The target is a bacterial D,D-heptose 1,7-bisphosphate phosphatase.

Target sequence: MDDRCRAVFIDRDGVVVRIVMRDGVPTSPFRREEFAMDPYAEDALKKIGAMGFKRFLASNQPDVAYDHLTYAEWKWMHRHVEKLSFDDMFVCMHGREDECECKKPKPGLLLDAAEKWNVDLSRSFMIGDTEADTKAARAAGVKSILIDAPYNQGVKSDYRVKSFMGAANLISALERGDMI

Starting minibinder sequence: MSEEEREFKEAREKLLRLLIEAARSKNGEEFNELFKEYNALLAKHGKHPRFYSDEEEAAVDKAFDAFLDKEEEKQ

In silico complex, binder last:
Amino acid sequence: MDDRCRAVFIDRDGVVVRIVMRDGVPTSPFRREEFAMDPYAEDALKKIGAMGFKRFLASNQPDVAYDHLTYAEWKWMHRHVEKLSFDDMFVCMHGREDECECKKPKPGLLLDAAEKWNVDLSRSFMIGDTEADTKAARAAGVKSILIDAPYNQGVKSDYRVKSFMGAANLISALERGDMI
Amino acid sequence: MSEEEREFKEAREKLLRLLIEAARSKNGEEFNELFKEYNALLAKHGKHPRFYSDEEEAAVDKAFDAFLDKEEEKQ
Repeated sequence: MDDRCRAVFIDRDGVVVRIVMRDGVPTSPFRREEFAMDPYAEDALKKIGAMGFKRFLASNQPDVAYDHLTYAEWKWMHRHVEKLSFDDMFVCMHGREDECECKKPKPGLLLDAAEKWNVDLSRSFMIGDTEADTKAARAAGVKSILIDAPYNQGVKSDYRVKSFMGAANLISALERGDMI
Repeated sequence: MSEEEREFKEAREKLLRLLIEAARSKNGEEFNELFKEYNALLAKHGKHPRFYSDEEEAAVDKAFDAFLDKEEEKQ
């Protein structure tokens, strides 16, 4: 009998935290006044948990390394995310010059979670808003759910939804056996 | 244990101790610079911070949370 758990991996920016558009480019918030949580994030997380999935943050947070904000400002923001009903959090704080193995689109955050929690990645999902998310999911053998946005129209994913709550609703529908 | 592994563990221990000291001294600028050094050290060795899985990092995190809590009380 397979005792491995199933998981939903969840990005921060564009999913549970609002992205900030700078000169046409989606970015994380760099200042407290730019920071805003999705007001339905906790409800979506609770719905996912009620279906028996572990809920893991899987996020690239490079902006301290880029000097866009201090660690103190980053931690102030992160403490809001810590209050959400995640079972664990996997964060890569490296910049591009660090050439690490964990920053999405590499699968390292997902693989670390799978090792720690004994996750069946083939029965798991990744919810994100960018190509980095969908590629990390594909590399780890995880199904991708992309939250539709103007900046990701050409990004391919296994599923596309309108919101984080929409992703929770999609997973619920798949659990009812509406998918083969 | 290889010489490289020993050198990594020693460098890591030193930076974690300095991070705790900076947090307890409420020196946010020093903490920020030490964290960037710590983060880069981890990247060179194929690792990333594991705030909730590693007891030494959790100690740093708790010390920094206490610093932030006191800053908010001044508001």

Every structure and outcome here reflects how a structure prediction model sees the interface, and none is a laboratory measurement.

Trial 1 makes F31W+N32V in the binder's second helix. F31 packs against the target's Y71, while N32 lies against target T70 and hydrogen-bonds to the Y71 backbone. The variant ranks far worse than the parent sequence, the best design so far, and is dropped. No reliable pose emerges. Tryptophan may be too large here, or valine may miss a polar group that the exposed backbone needs.

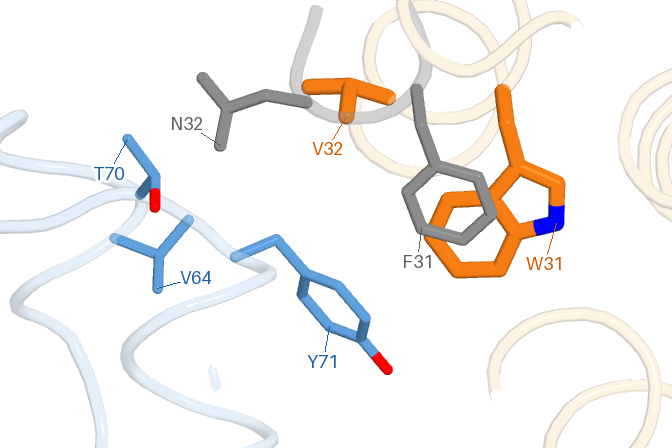
F31W+N32V near target V64, T70 and Y71, with old side chains in gray, new ones in orange and target residues in blue. Each close-up shows one of several predicted models, with close polar atoms joined by dashes; only those that persist from model to model count as bonds in the text.

Trial 2 is K14R+D65N. K14, in the first helix, has no consistent target contact. D65, in the third, forms a salt bridge with the target's R79 but also lies near its negatively charged E82. This pair ranks better and becomes the parent sequence. R14 stays clear of the target, and N65 only grazes target K75 and R79. Relief of the repulsion may outweigh the lost bridge, though the two substitutions are not tested separately.

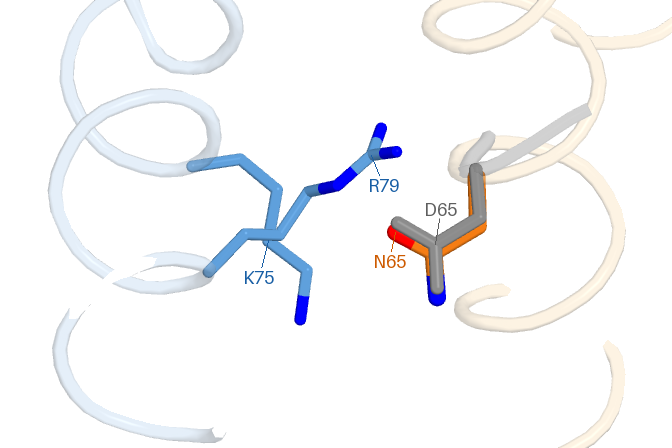
D65N beside target K75 and R79.

Trial 3 tries K47V+N65Y. K47, in the loop between the second and third helices, makes a backbone hydrogen bond to target H94, and N65 brushes target K75 and R79. The result ranks far worse, so the parent sequence stays. V47 loses the hydrogen bond, while Y65 packs on K75 and R79 and hydrogen-bonds to target E82. Those gains make the drop hard to explain, although a branched valine could strain the loop.

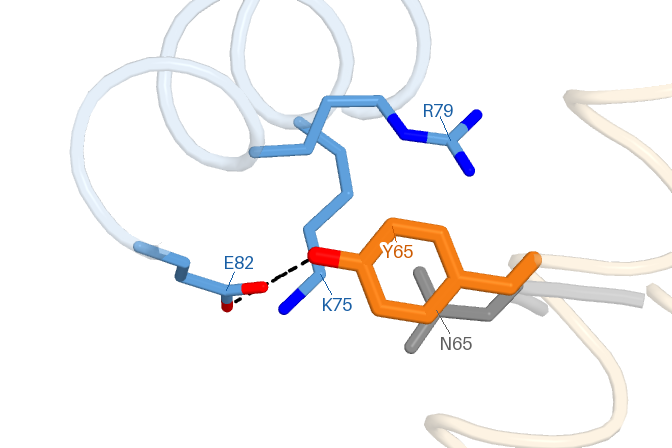
N65Y with target K75, R79 and E82.

Trial 4 combines S53W+E72I. The loop residue S53 hydrogen-bonds to target K116, and E72, in the third helix, lightly touches target W76 and R79. The design ranks worse and is set aside. W53 now rests on target F90 and K116, and I72 on W76. The added hydrophobic packing apparently does not repay the loss of polar groups near the target's positive charges.

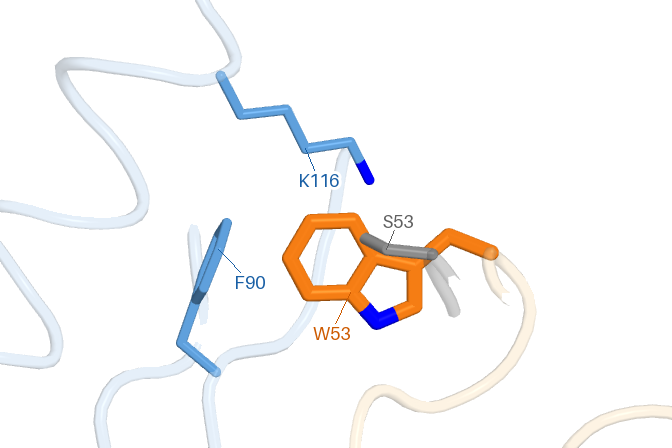
S53W next to target F90 and K116.

Trial 5 brings in A43R+R50Y+F64V+D69Y. A43, in the second helix, fits against target H94 and D98, and the loop's R50 pairs with target D112. In the third helix, F64 packs on target Y71, A72 and K75, and D69 pairs with target R79. The variant ranks far worse and is discarded, with no dependable placement on the target. Crowding at 43, lost packing at 64 and the removal of salt bridges are all plausible causes.

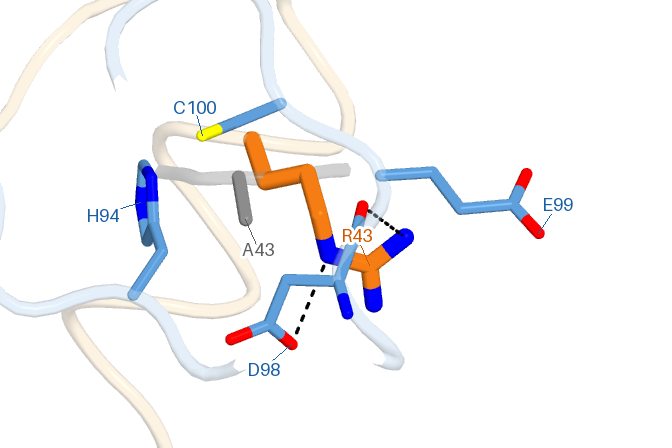
A43R among target H94, D98, E99 and C100.

Trial 6 is Y52V+D69E+Q75H. The loop's Y52 hydrogen-bonds to target H78 and E82 and packs on E82 and M89. D69 pairs with target R79, and Q75, at the chain's end, skims target R32. The ranking is about level, and the parent sequence is retained. V52 and H75 make no lasting contacts, E69 keeps the salt bridge, and the binder's R50 switches from target D112 to D88. The tyrosine seems dispensable, perhaps because R50 compensates.

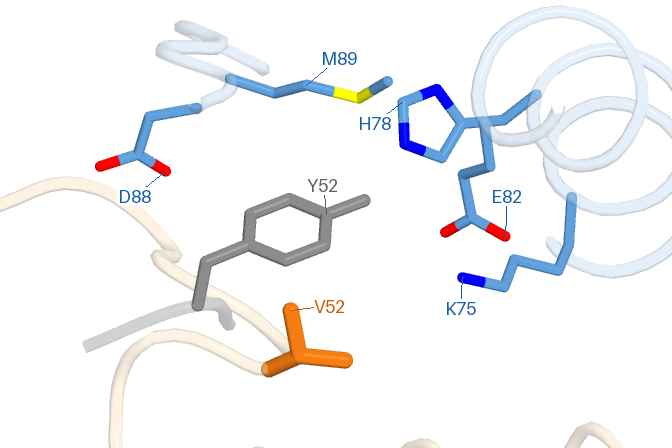
Y52V with target K75, H78, E82, D88 and M89.

Trial 7 makes N32Y+A43V+F64L+N65V. On the target, N32 contacts T70 and the Y71 backbone, A43 meets H94 and D98, F64 lies across Y71, A72 and K75, and N65 grazes K75 and R79. This set ranks far worse and is not kept. The model cannot settle on a pose. Larger side chains at 32 and 43 may hold the second helix away from the surface, but no single substitution can be blamed.

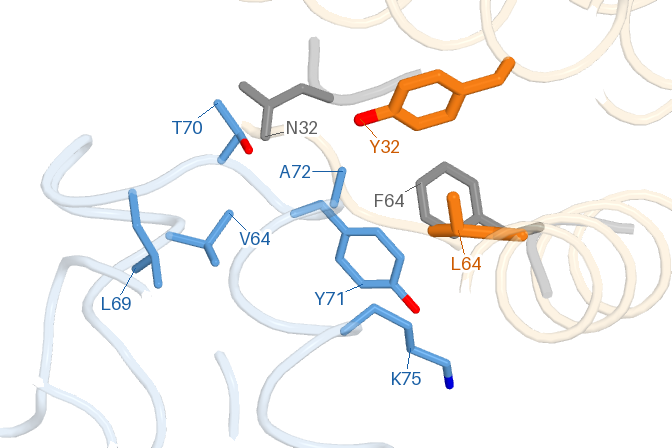
N32Y and F64L near target V64, L69, T70, Y71, A72 and K75.

Trial 8 tests F31W+A43V+Y52F. F31 leans on target Y71, A43 on target H94 and D98, and Y52 offers hydrogen bonds to target H78 and E82. The combination ranks far worse, leaving the parent sequence in place. It yields no trustworthy pose. Since trial 6 tolerates losing the tyrosine hydroxyl, the extra bulk at 31 or 43 is the likelier cause.

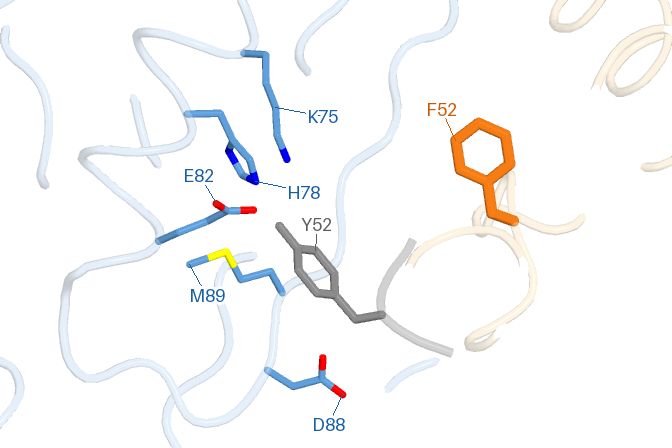
Y52F with target K75, H78, E82, D88 and M89, the variant overlaid on the earlier design's pose.

Trial 9 is N32T+Y52E+F64I. N32 engages target T70 and the Y71 backbone, Y52 reaches target H78, E82 and M89, and F64 covers target Y71, A72 and K75. The ranking hardly moves, and the parent sequence stands. T32 reproduces the asparagine's contacts, while I64 packs only on Y71. E52 gains a salt bridge to K75 and still bonds to H78, but sits near the like charge of E82. Gains and losses may cancel.

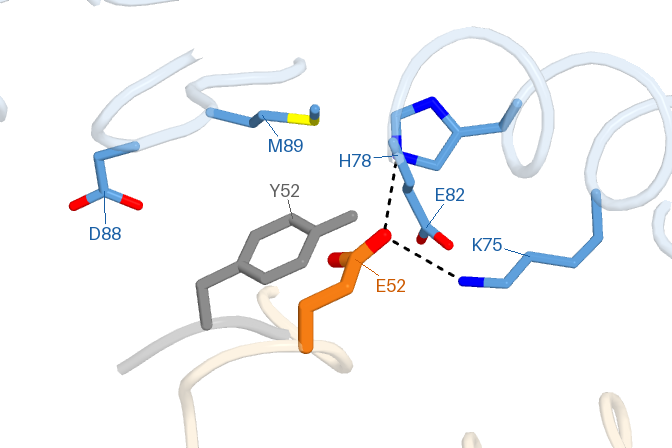
Y52E among target K75, H78, E82, D88 and M89.

Trial 10 introduces F35Y+K47L+P49K+F51H. F35, in the second helix, packs on target V64, Y71 and M93. In the loop, K47 bonds through its backbone to target H94, P49 skims target V91 and H94, and F51 skims Y71 and M93. The design ranks far worse and is abandoned. The pose shifts: Y35 loses V64, L47 loses the hydrogen bond, K49 leaves the surface and H51 moves to target K116. A reshaped loop, or a hydroxyl in a nonpolar patch, could be responsible.

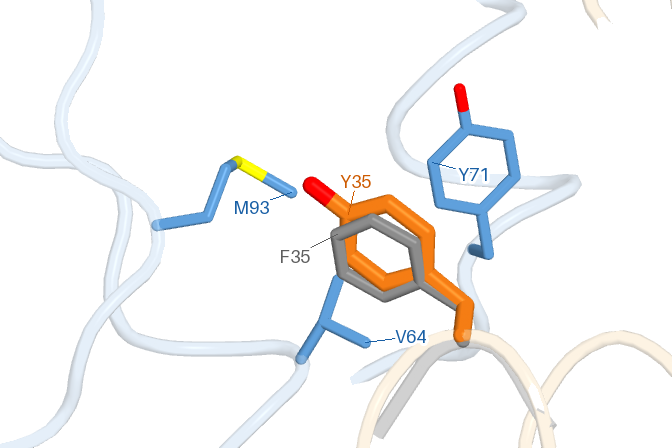
F35Y against target V64, Y71 and M93.

Trial 11 pairs N39Q+D61Y. N39, in the second helix, packs on target M93 and hydrogen-bonds to its backbone and to H94. D61, in the third, forms a salt bridge with target K75 and lies near E82. Together they rank far worse and are not adopted. Q39 keeps the packing and its backbone bond to H94 but loses the other hydrogen bonds, and Y61 trades the bridge for packing on target Y71. Glutamine may be too long for a site that asparagine fits.

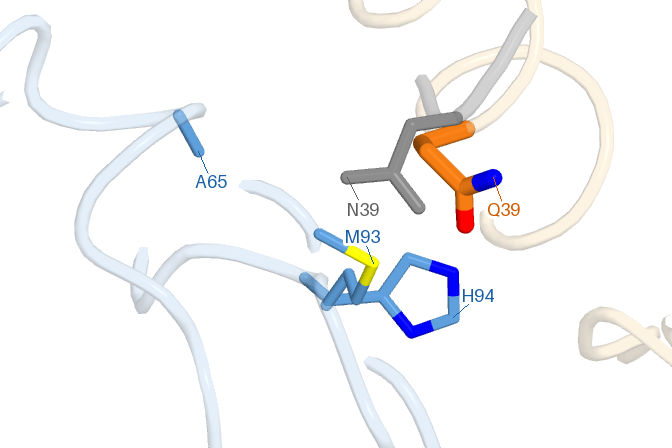
N39Q with target A65, M93 and H94.

Trial 12 applies F51K+S53V+D69Y. F51 lightly touches target Y71 and M93, S53 bonds to target K116, and D69 pairs with target R79. The variant ranks far worse, and the parent sequence holds. K51 finds a salt bridge with target E115, V53 loses contact, and Y69 packs on and hydrogen-bonds to R79 without balancing its charge. The binder's Y52 also loses contacts, suggesting that the loop is displaced.

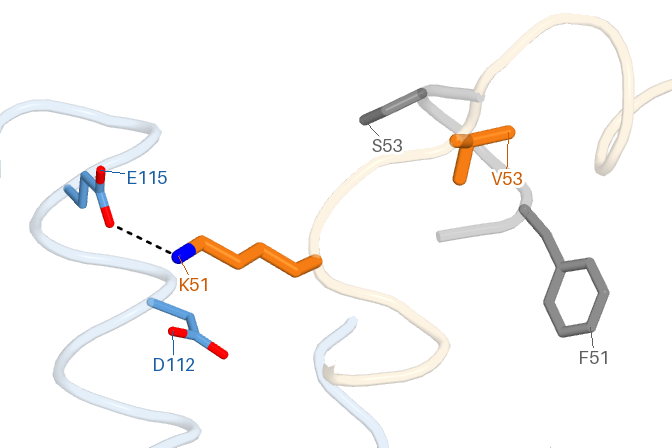
F51K+S53V near target D112 and E115, with the old binder overlaid on the new pose.

Trial 13 is L42N+P49I+D61Y. L42, in the second helix, grazes target H94, P49 grazes target V91 and H94, and D61 pairs with target K75. This design ranks worse and goes no further. N42 and I49 remain marginal contacts, and Y61 scarcely reaches target Y71. Both trials containing D61Y lose ground, which suggests that the K75 salt bridge matters, though neither isolates it.

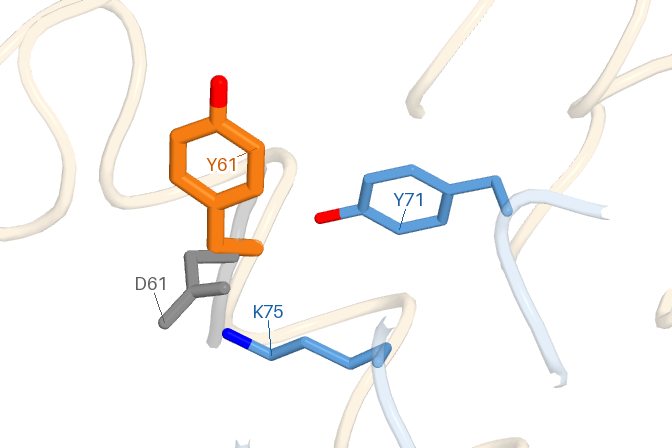
D61Y beside target Y71 and K75.

Trial 14 makes F35I+F64W+N65E. F35 sits on target V64, Y71 and M93, F64 on target Y71, A72 and K75, and N65 just reaches K75 and R79. The outcome ranks far worse, so none is carried forward. No convincing pose is found. Reshaping both residues that pack around Y71 may spoil the fit, and E65 could restore the repulsion with target E82.

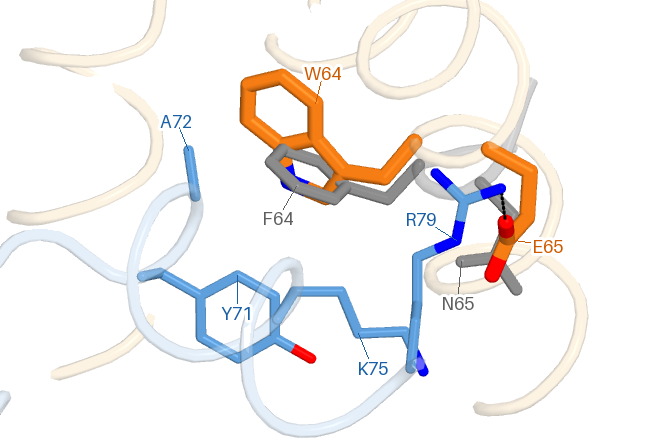
F64W+N65E near target Y71, A72, K75 and R79.

Trial 15 tries G28A+H48R+F64M. G28, in the second helix, has no regular target contact. The loop's H48 packs on target C102 and hydrogen-bonds to D112 and the V91 backbone, and F64 packs on target Y71, A72 and K75. The variant ranks better and takes over as the parent sequence. R48 keeps the backbone bond, packs on C102 and L109, and forms a salt bridge with D112. M64 preserves the phenylalanine's contacts, and A28 grazes A72. The charge pair is an appealing explanation, but methionine's flexibility or alanine's preference for helices may also contribute.

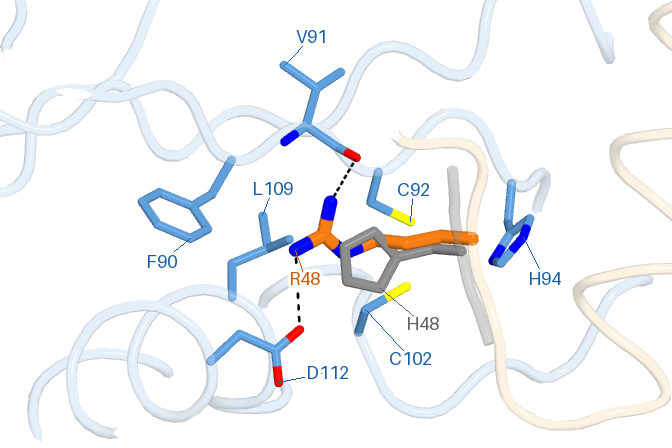
H48R among target F90, V91, C92, H94, C102, L109 and D112.

Trial 16 is F51V+Y52F. In the current parent sequence, F51 packs on target Y71 and Y52 on target M89. The pair ranks worse and is dropped. V51 only brushes target W74, H78 and V91, while F52 moves onto Y71. The binder's R48 loses its bond to the V91 backbone and its packing on L109. F51 may therefore help hold the loop so that R48 can seat.

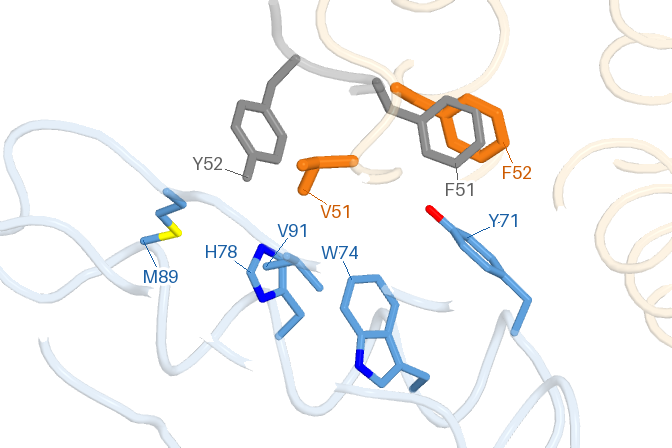
F51V+Y52F with target Y71, W74, H78, M89 and V91, the old binder overlaid on the new pose.

Trial 17 combines E13K+N32T+Y52D+A58R. E13 and A58, in the first and third helices, make no steady contacts. N32 engages target T70 and the Y71 backbone, and Y52 packs on target M89. This set ranks better and becomes the parent sequence. T32 keeps the same contacts, K13 and R58 stay off the target, and D52 lies near the like charge of target D88. Elsewhere, binder K36 gains packing on target A65, and N39 regains a backbone bond to H94 while losing its packing on M93. These contacts do not clearly explain the improvement.

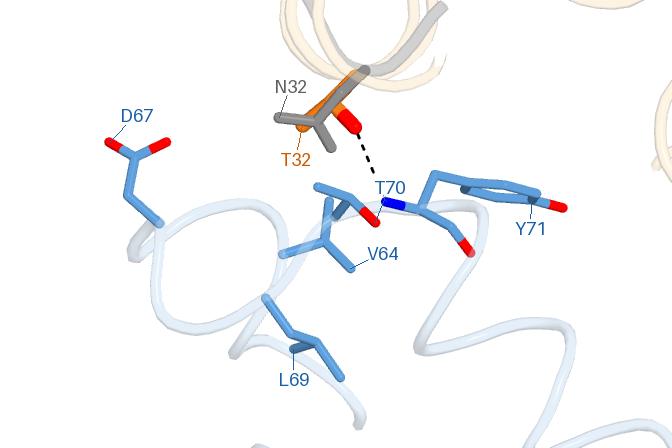
N32T with target V64, D67, L69, T70 and Y71.

The best design overall is that of trial 17, carrying E13K+K14R+G28A+N32T+H48R+Y52D+A58R+F64M+D65N. It ranks far better than the start, and its interface is predicted with confidence.

Final sequence: MSEEEREFKEARKRLLRLLIEAARSKNAEEFTELFKEYNALLAKHGKRPRFDSDEEERAVDKAMNAFLDKEEEKQ

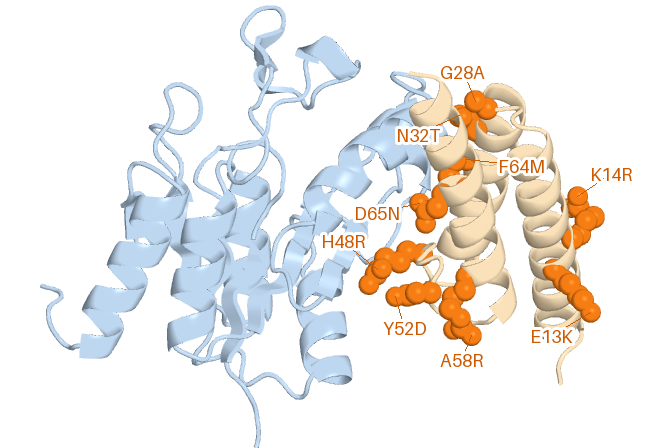
The final complex, with the target in pale blue, the binder in pale orange and side chains that differ from the start as orange spheres.

For this target, the predictions favor a hydrophobic cluster around its Y71, made from binder F31, F35, F51 and M64, with L68 nearby on target A72, K75, W76 and R79. Along the second helix they favor a small polar residue at 32 for the Y71 backbone, asparagine at 39 for target M93 and H94, and alanine at 43 against H94 and D98.

The favored charges are arginine at 48 for target D112, lysine at 36 for target D67, and acids at 61 and 69 for target K75 and R79. Neutral asparagine appears to suit 65, while 52 tolerates several kinds of side chain, including acids.

The predictions argue against enlarging 31, 39 or 43, replacing F35 or F51, putting hydrophobic residues at 47 or 53, and swapping the acids at 61 and 69 for tyrosine. Because every trial changes several residues, these preferences are inferences from groups of substitutions.